Toxin CcdB, a bacterial poison of DNA gyrase, posed a mixed chemical problem: at this site, leucines and phenylalanines lay beside charged side chains and exposed loop backbone. A binder had to cover the greasy surfaces while compensating any polar groups it cut off from water.

Target sequence: MDRRIMARYDVYEIQNSAIDFVLDIQADLLNHLKSTVVIPMVDKKHFDSEILEHLHPVINVNDQDYILVTTDLSAIPRSYLGACVCNIRKSHDLDITNALDFLFQGF

Starting sequence of the 86-residue helical minibinder: SRLERNVAKVRFLLEAAQQASGEAQAFNILAIALYFEDALEAMDPDDPEDRRMIRDIRNEILAVLDSLDETSPEREVLKAALRALN

Computed backbone of the complex, before any changes:
Amino acid sequence: MDRRIMARYDVYEIQNSAIDFVLDIQADLLNHLKSTVVIPMVDKKHFDSEILEHLHPVINVNDQDYILVTTDLSAIPRSYLGACVCNIRKSHDLDITNALDFLFQGF
Amino acid sequence: SRLERNVAKVRFLLEAAQQASGEAQAFNILAIALYFEDALEAMDPDDPEDRRMIRDIRNEILAVLDSLDETSPEREVLKAALRALN
């Protein structure tokens, strides 16, 4: 698997973690950084916090719902990323953009 | 337009980055890169107004990054990436 072909909004497994997936939101312009910015995705059944509708969109991956926990956005080493399972840009771009706007723009 | 909206989002974060430090500033820089990339995708390369808007915001980003007191990997990588677009 050639990681240089990877695109923004790829979904990755994470090794040795209670988190099922992470969404990579790093701009391609920043692909020389050793770390990448990710948002954890948590199985909706196991999400025990209040869902803030605009900020925590629901993402469907392989017929299962996950909560995008935008408030837990963080930078992690690229070496922590496992297999890429899908890219959700075409299906969820608006939802992700709205969540990021809320986080970074305040609106 | 989508281009204009993303340029406005970048300008907001440029002001925020100038008022921030440390990790908060680094995250503002990461977000600036994201919205600038969206602006590039929205640009019509045959429209001279769109080309001017992209050139102007690119130069504004570079000027703000150069003015920051703190260095960071995010700052240096974004500066290099923007200069390579020239």

Every structure and binding outcome here came from computation rather than experiment. Each design was made from the best one so far, called the parent.

The first replacement, F36R, changed a phenylalanine on binder helix 2 that rested against target Leu29. The variant was predicted to associate far less readily than the parent. No reliable complex emerged, perhaps because a charged side chain made a poor cover for leucine.

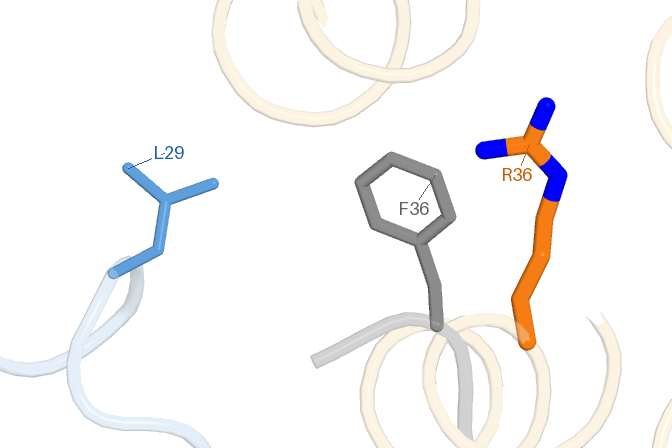
F36R beside target Leu29, with the old side chain gray, the new one orange and target residues blue. Each close-up shows one of several predicted models, with close polar atoms joined by dashes; the text follows the consensus of the predictions, so the two can differ.

In F12N+F36Y+E37K+E74A, binder Phe12 had touched target Gln105, Phe36 had covered target Leu29, and Glu74 had grazed target Leu33. Binder Glu37 had formed a salt bridge with target Arg8 and hydrogen bonds to the target backbone at Asp28 and Leu29. The predicted result was a large setback, with no dependable binding geometry. Placing lysine near an arginine was a plausible cause, though not an isolated one.

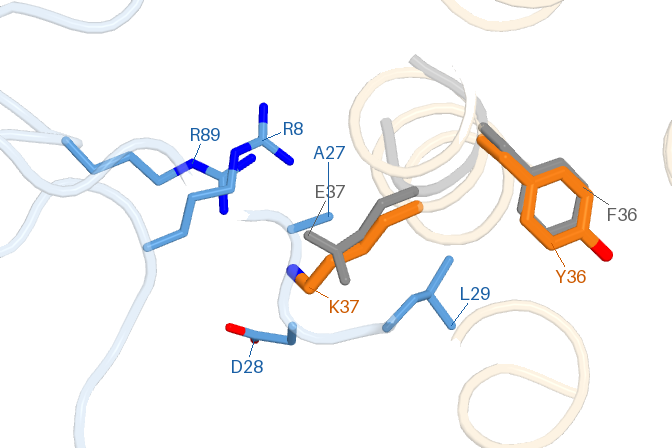
E37K and F36Y laid onto the parent's pose, near target Arg8, Ala27, Asp28, Leu29 and Arg89.

E37R changed only that glutamate, the partner of target Arg8 and the Ala27 to Leu29 loop. It sharply reduced modelled affinity, and the binder could not be placed with confidence. Arginine probably repelled target Arg8, and its side chain could not accept hydrogen bonds from backbone amides.

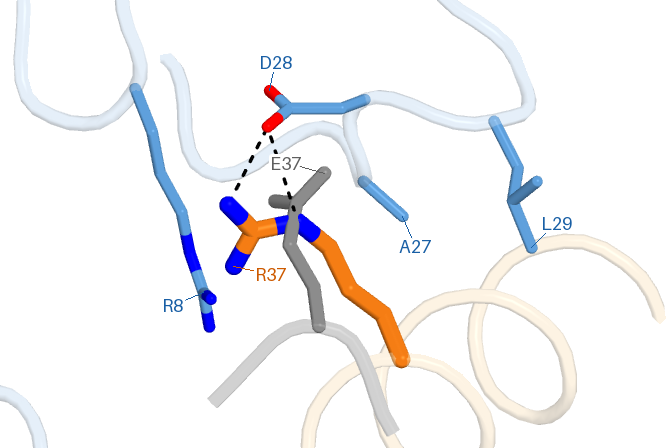
E37R with target Arg8, Ala27, Asp28 and Leu29.

K9Q+F27N+Y35R+V77Y altered binder Lys9 and Tyr35, which both engaged target Asp101 and Gln105, along with Phe27 on target Ser74 and Val77 on target Leu30 and Leu33. Relative to the parent, it was predicted to strongly disfavor complex formation. Without a trustworthy structure, the loss of polar bonds could not be separated from disturbed packing.

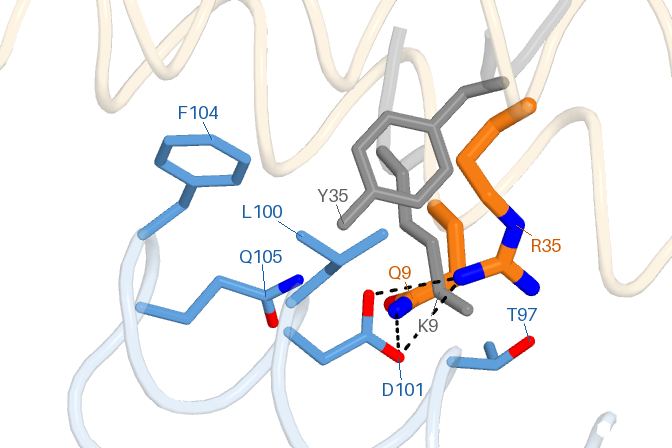
Y35R and K9Q near target Leu100, Asp101, Phe104 and Gln105.

In L30I+A31V+D38Q+A81L, binder Leu30, Ala31 and Ala81 had lain against target Val37, Phe104 and Leu29, respectively, while binder Asp38 had paired with target Arg8 and Arg89. The design was expected to associate much less readily than the parent. It found no convincing placement; crowding at the former alanines or the missing negative charge might have been responsible.

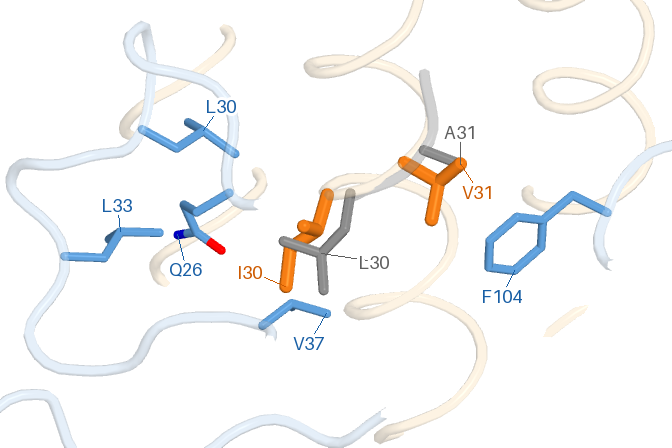
L30I and A31V near target Gln26, Leu30, Val37 and Phe104.

L30Q+L34M replaced helix 2 leucines that touched target Val37 and Arg8, respectively. The computed verdict was an improvement, and this design became the parent. Binder Gln30 kept the contact with target Val37, reached target Leu30 and hydrogen-bonded to target Gln26. Binder Met34 lay against target Arg8 and Leu100, with a backbone hydrogen bond to that arginine. Glutamine's polar tip and methionine's flexible reach plausibly suited this partly polar surface, although neither was tested alone.

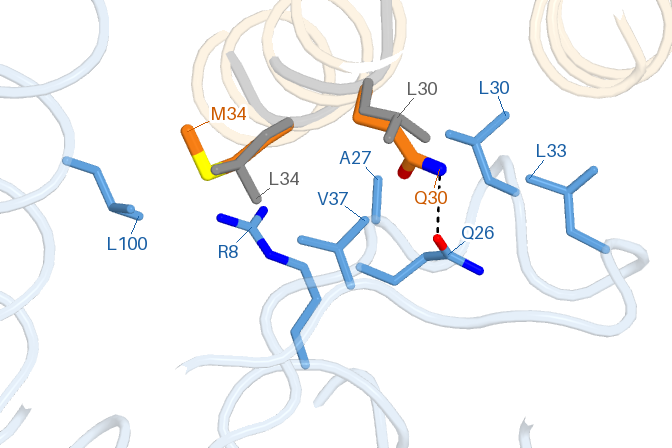
L34M and L30Q among target Arg8, Gln26, Leu30, Val37 and Leu100.

A24Q changed a helix 2 alanine with no steady target contact. It enhanced predicted affinity and was carried forward. Binder Gln24 made no lasting contact either. A like-charge approach between binder Arg2 and target Arg89 disappeared, but the contacts did not clearly explain the gain.

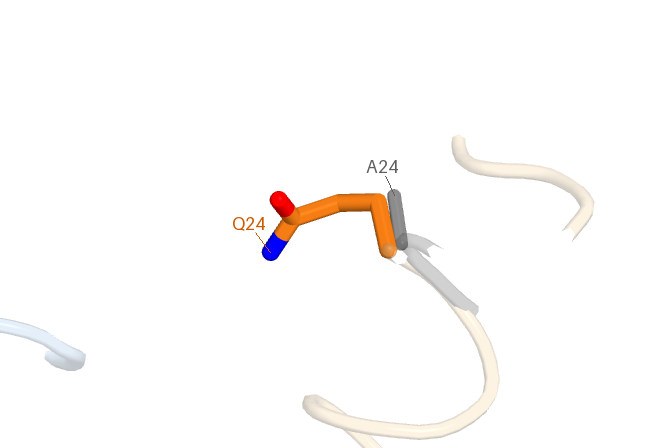
A24Q, with no target residue near enough to draw.

F12I+Q30K+E37R+E74D replaced the binder's partners for target Gln105, Gln26 and Arg8, plus a glutamate skirting target Leu30 and Leu33. Compared with the parent, it strongly disfavored complex formation in the calculation. No credible arrangement was found, and E37R, already damaging alone, may have been sufficient cause.

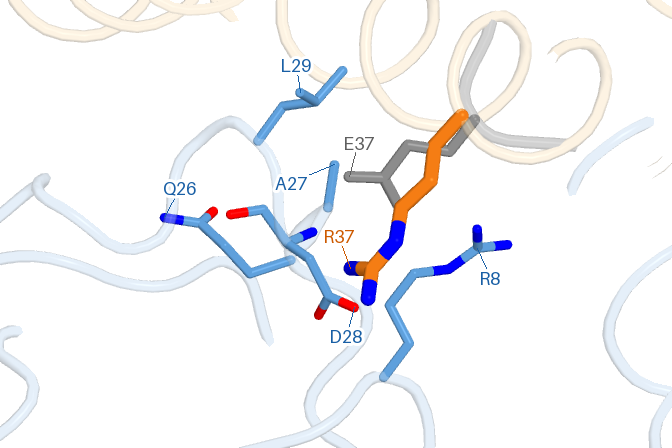
E37R laid onto the parent's pose, beside target Arg8 and Gln26 through Leu29.

In V7A+F12Y+N28L+F36A, binder Val7 and Asn28 had lacked steady contacts, whereas the phenylalanines had touched target Gln105 and Leu29. The variant was modelled as associating far less readily than the parent. Binder Ala36 lost hold of target Leu29, although binder Ala84 now reached it. Binder Tyr12 and Leu28 only brushed the target, and binder Lys9 lost its backbone hydrogen bond with target Gln105. Together with F36R, this suggested that the ring at binder position 36 mattered.

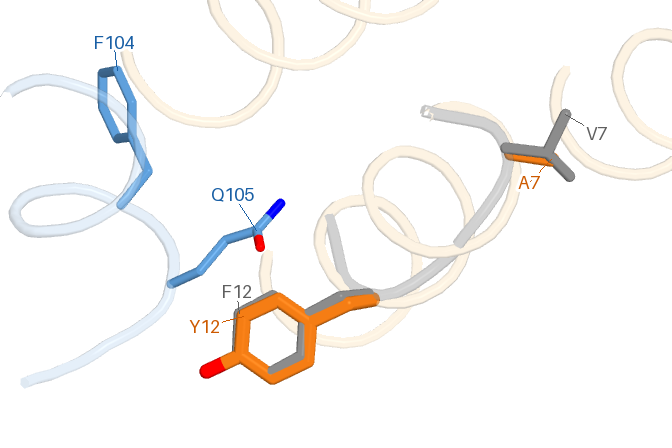
F12Y and V7A, with target Phe104 and Gln105.

L78E changed a helix 4 leucine that leaned on target Leu30. The prediction amounted to a setback. Binder Glu78 still touched that leucine, but binder Phe36 lost target Leu29, which binder Ala33 now met. Holding a carboxylate against hydrocarbon probably cost hydration without supplying a polar partner.

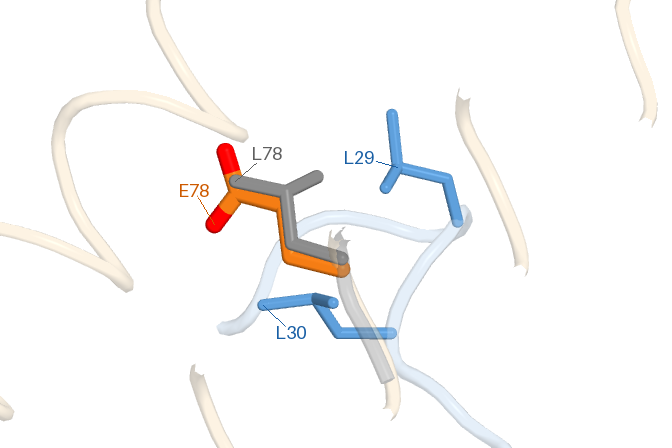
L78E beside target Leu29 and Leu30.

Q30L+Y35T restored leucine where binder Gln30 bonded to target Gln26, and shortened binder Tyr35, which bonded to target Asp101 and touched target Gln105. Computed affinity fell steeply, and the binding mode was uncertain. Since the starting binder had accommodated leucine at position 30, threonine's inability to match tyrosine's reach seemed the likelier main cause.

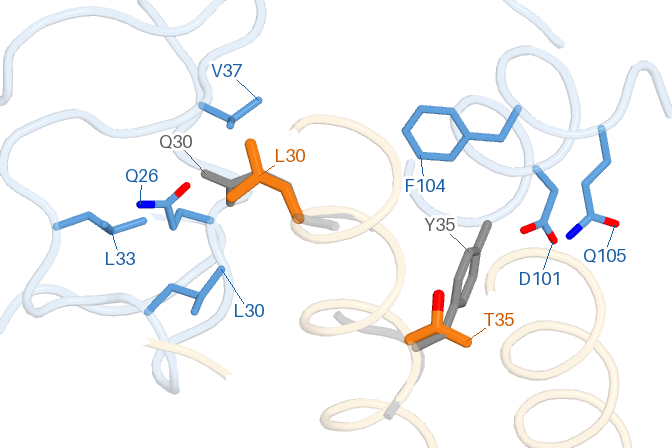
Q30L and Y35T near target Gln26, Val37, Asp101 and Gln105.

In F27R+M34W+E37Q+D38R, binder Phe27 had covered target Val37, Leu73 and Ser74, and Met34 had touched target Arg8 and Leu100. Both acids had paired with target Arg8, and Asp38 also with target Arg89. Against the parent, the design was predicted to heavily disfavor complex formation. Binder Arg27 merely grazed target Phe104, Trp34 met target Ile25 and Leu100, and Gln37 hydrogen-bonded to target Asp28. Binder Arg38 found target Asp93 and Thr97 but sat near target Arg8. The new contacts apparently could not repay the loss of the original salt bridges and packing.

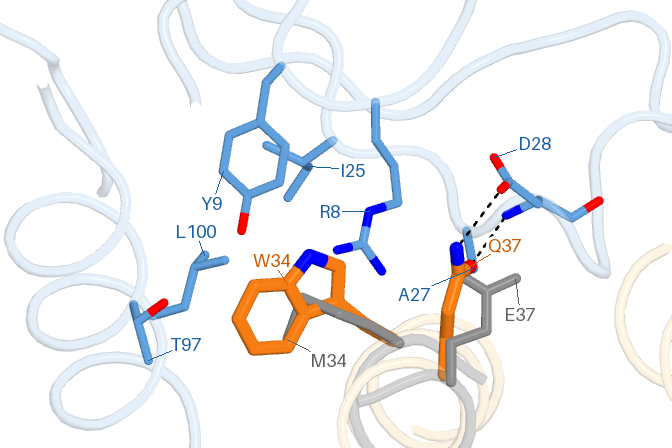
E37Q and M34W among target Arg8, Ile25, Asp28 and Leu100.

E41D shortened a helix 2 acid paired with target Arg89. The variant was expected to associate about as readily as the parent, which was retained. Binder Asp41 kept the salt bridge, suggesting that either length of acid served here.

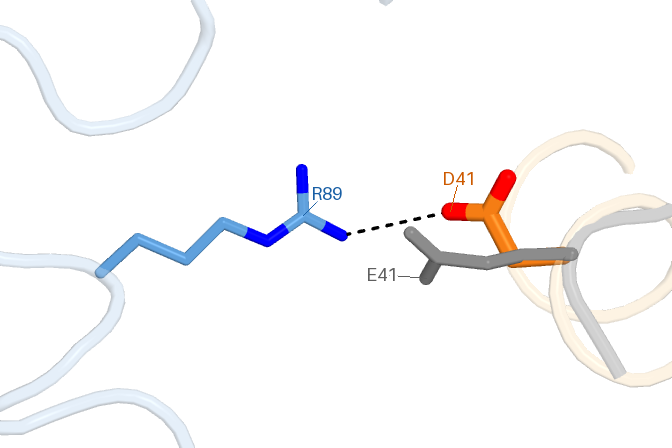
E41D beside target Arg89.

F12H+A16Q+F27L+N28L replaced the binder rings on target Gln105 and on the target's Val37, Leu73 and Ser74 patch, along with Ala16 and Asn28, binder residues without steady contacts. The result was a predicted improvement and a new parent. Binder His12 kept target Gln105, Leu27 settled against target Leu73 and Phe104, Gln16 brushed that phenylalanine, and Leu28 had no lasting partner. Binder Met34 traded target Leu100 for Ile25 and Phe104, while binder Tyr35 bonded to the target's Leu100 backbone. Better burial of target Phe104 was a plausible reason, but no single replacement could be credited.

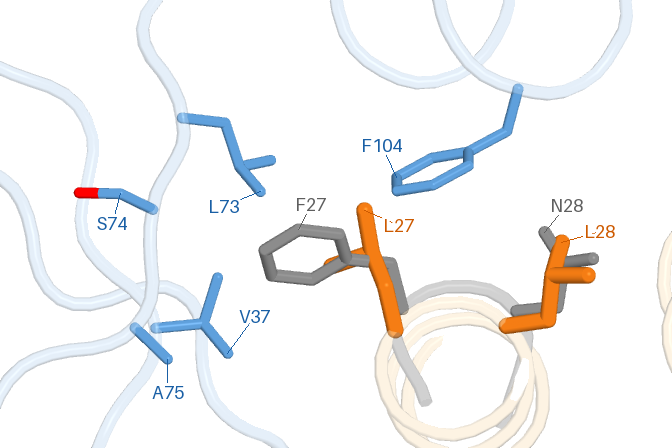
F27L and N28L near target Val37, Leu73, Ser74 and Phe104.

In N6A+H12R+Q30A+E37N, binder Asn6 had lacked a steady partner, His12 had touched target Gln105, Gln30 had bonded to target Gln26, and Glu37 had held target Arg8 and the loop backbone. The combination reduced modelled affinity. Binder Arg12 hydrogen-bonded to target Gln105 and reached target Phe107, but binder Ala30 and Asn37 made only glancing contacts. Their lost polar bonds probably outweighed the gains.

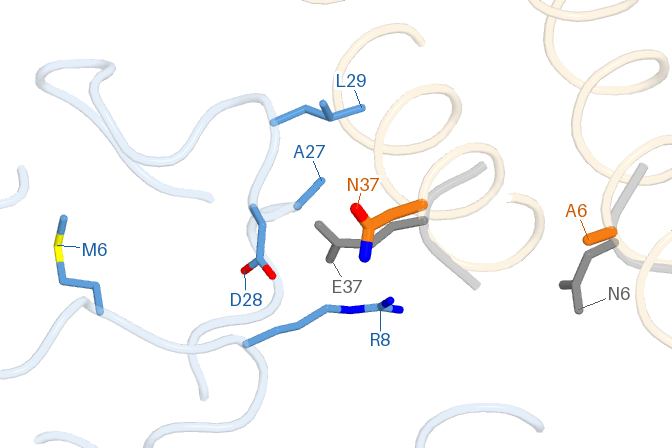
E37N and N6A, with target Met6, Arg8, Asp28 and Leu29.

K9E+A31T+M34I+E37R reversed the binder charges facing target Asp101 and Arg8, and put branched side chains in place of binder Ala31 and Met34, both on target Phe104. Relative to the parent, complex formation was computed to be strongly disfavored. No well-defined complex remained, consistent with E37R alone, so the other replacements could not be judged.

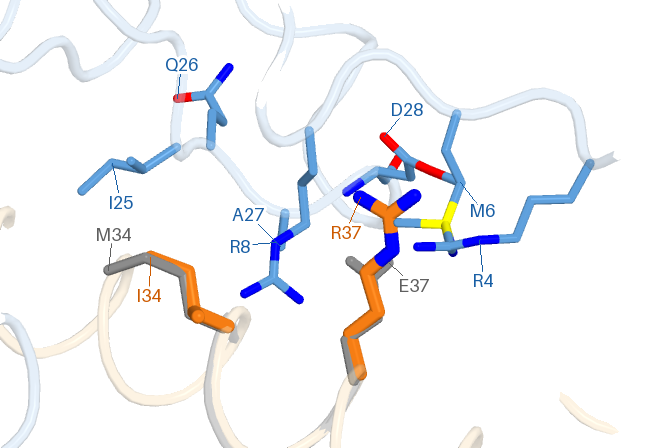
E37R and M34I laid onto the parent's pose, near target Arg8, Ile25, Ala27 and Asp28.

V7A+M43R changed a helix 1 valine and a loop methionine, neither in steady contact with the target. The variant was predicted to associate about as readily as the parent and was not kept. Neither new side chain engaged the target, and binder Asp38 lost its salt bridge to target Arg89 at little apparent cost.

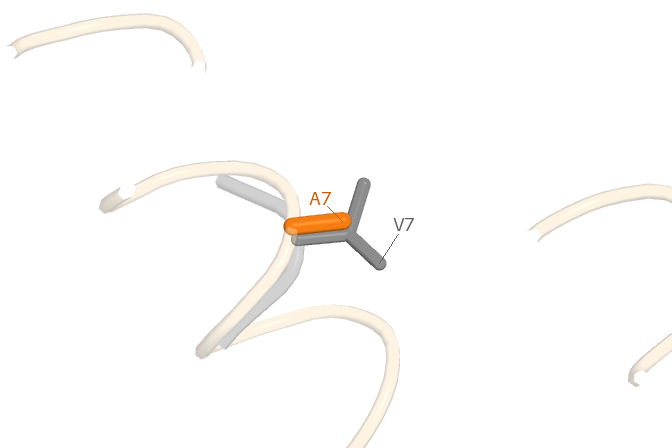
V7A, with no target residue within drawing distance.

The best design combined L30Q+L34M, A24Q and F12H+A16Q+F27L+N28L. Its interface was confidently modelled, and its predicted binding was far better than that of the starting binder.

Final sequence: SRLERNVAKVRHLLEQAQQASGEQQALLIQAIAMYFEDALEAMDPDDPEDRRMIRDIRNEILAVLDSLDETSPEREVLKAALRALN

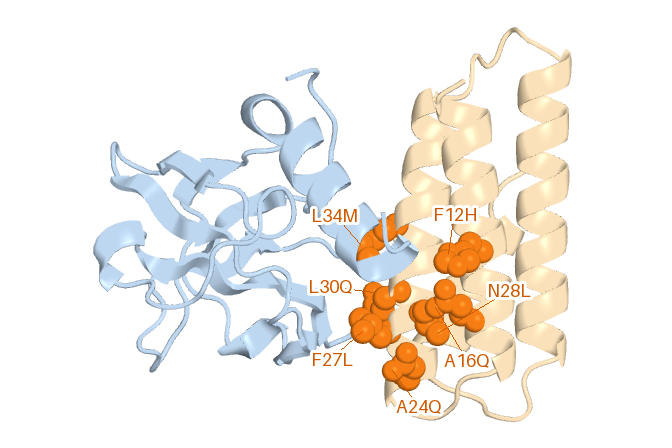
The final complex, with the target pale blue, the binder pale orange and side chains differing from the start as orange spheres.

Overall, the predictions favored an interface carried by binder helix 2, with acids facing the target's arginines. The clearest preference was for binder Glu37, which held target Arg8 and the loop backbone; every design replacing it fared worse. Binder Asp38 added charge pairing, and position 41 accepted either acid. Binder Lys9 and Tyr35 supplied polar partners for target Asp101 and Gln105, and binder Gln30 for target Gln26, although these were changed only in combinations.

Around these bonds, the predictions favored hydrophobic cover: binder Phe36 on target Leu29, binder Leu78 on target Leu30 and, less certainly, binder Leu27, a small Ala31 and a flexible Met34 around target Phe104. They argued against positive charge near target Arg8, against shrinking the aromatic residues at binder positions 35 and 36, and against laying charged side chains on the target's leucines.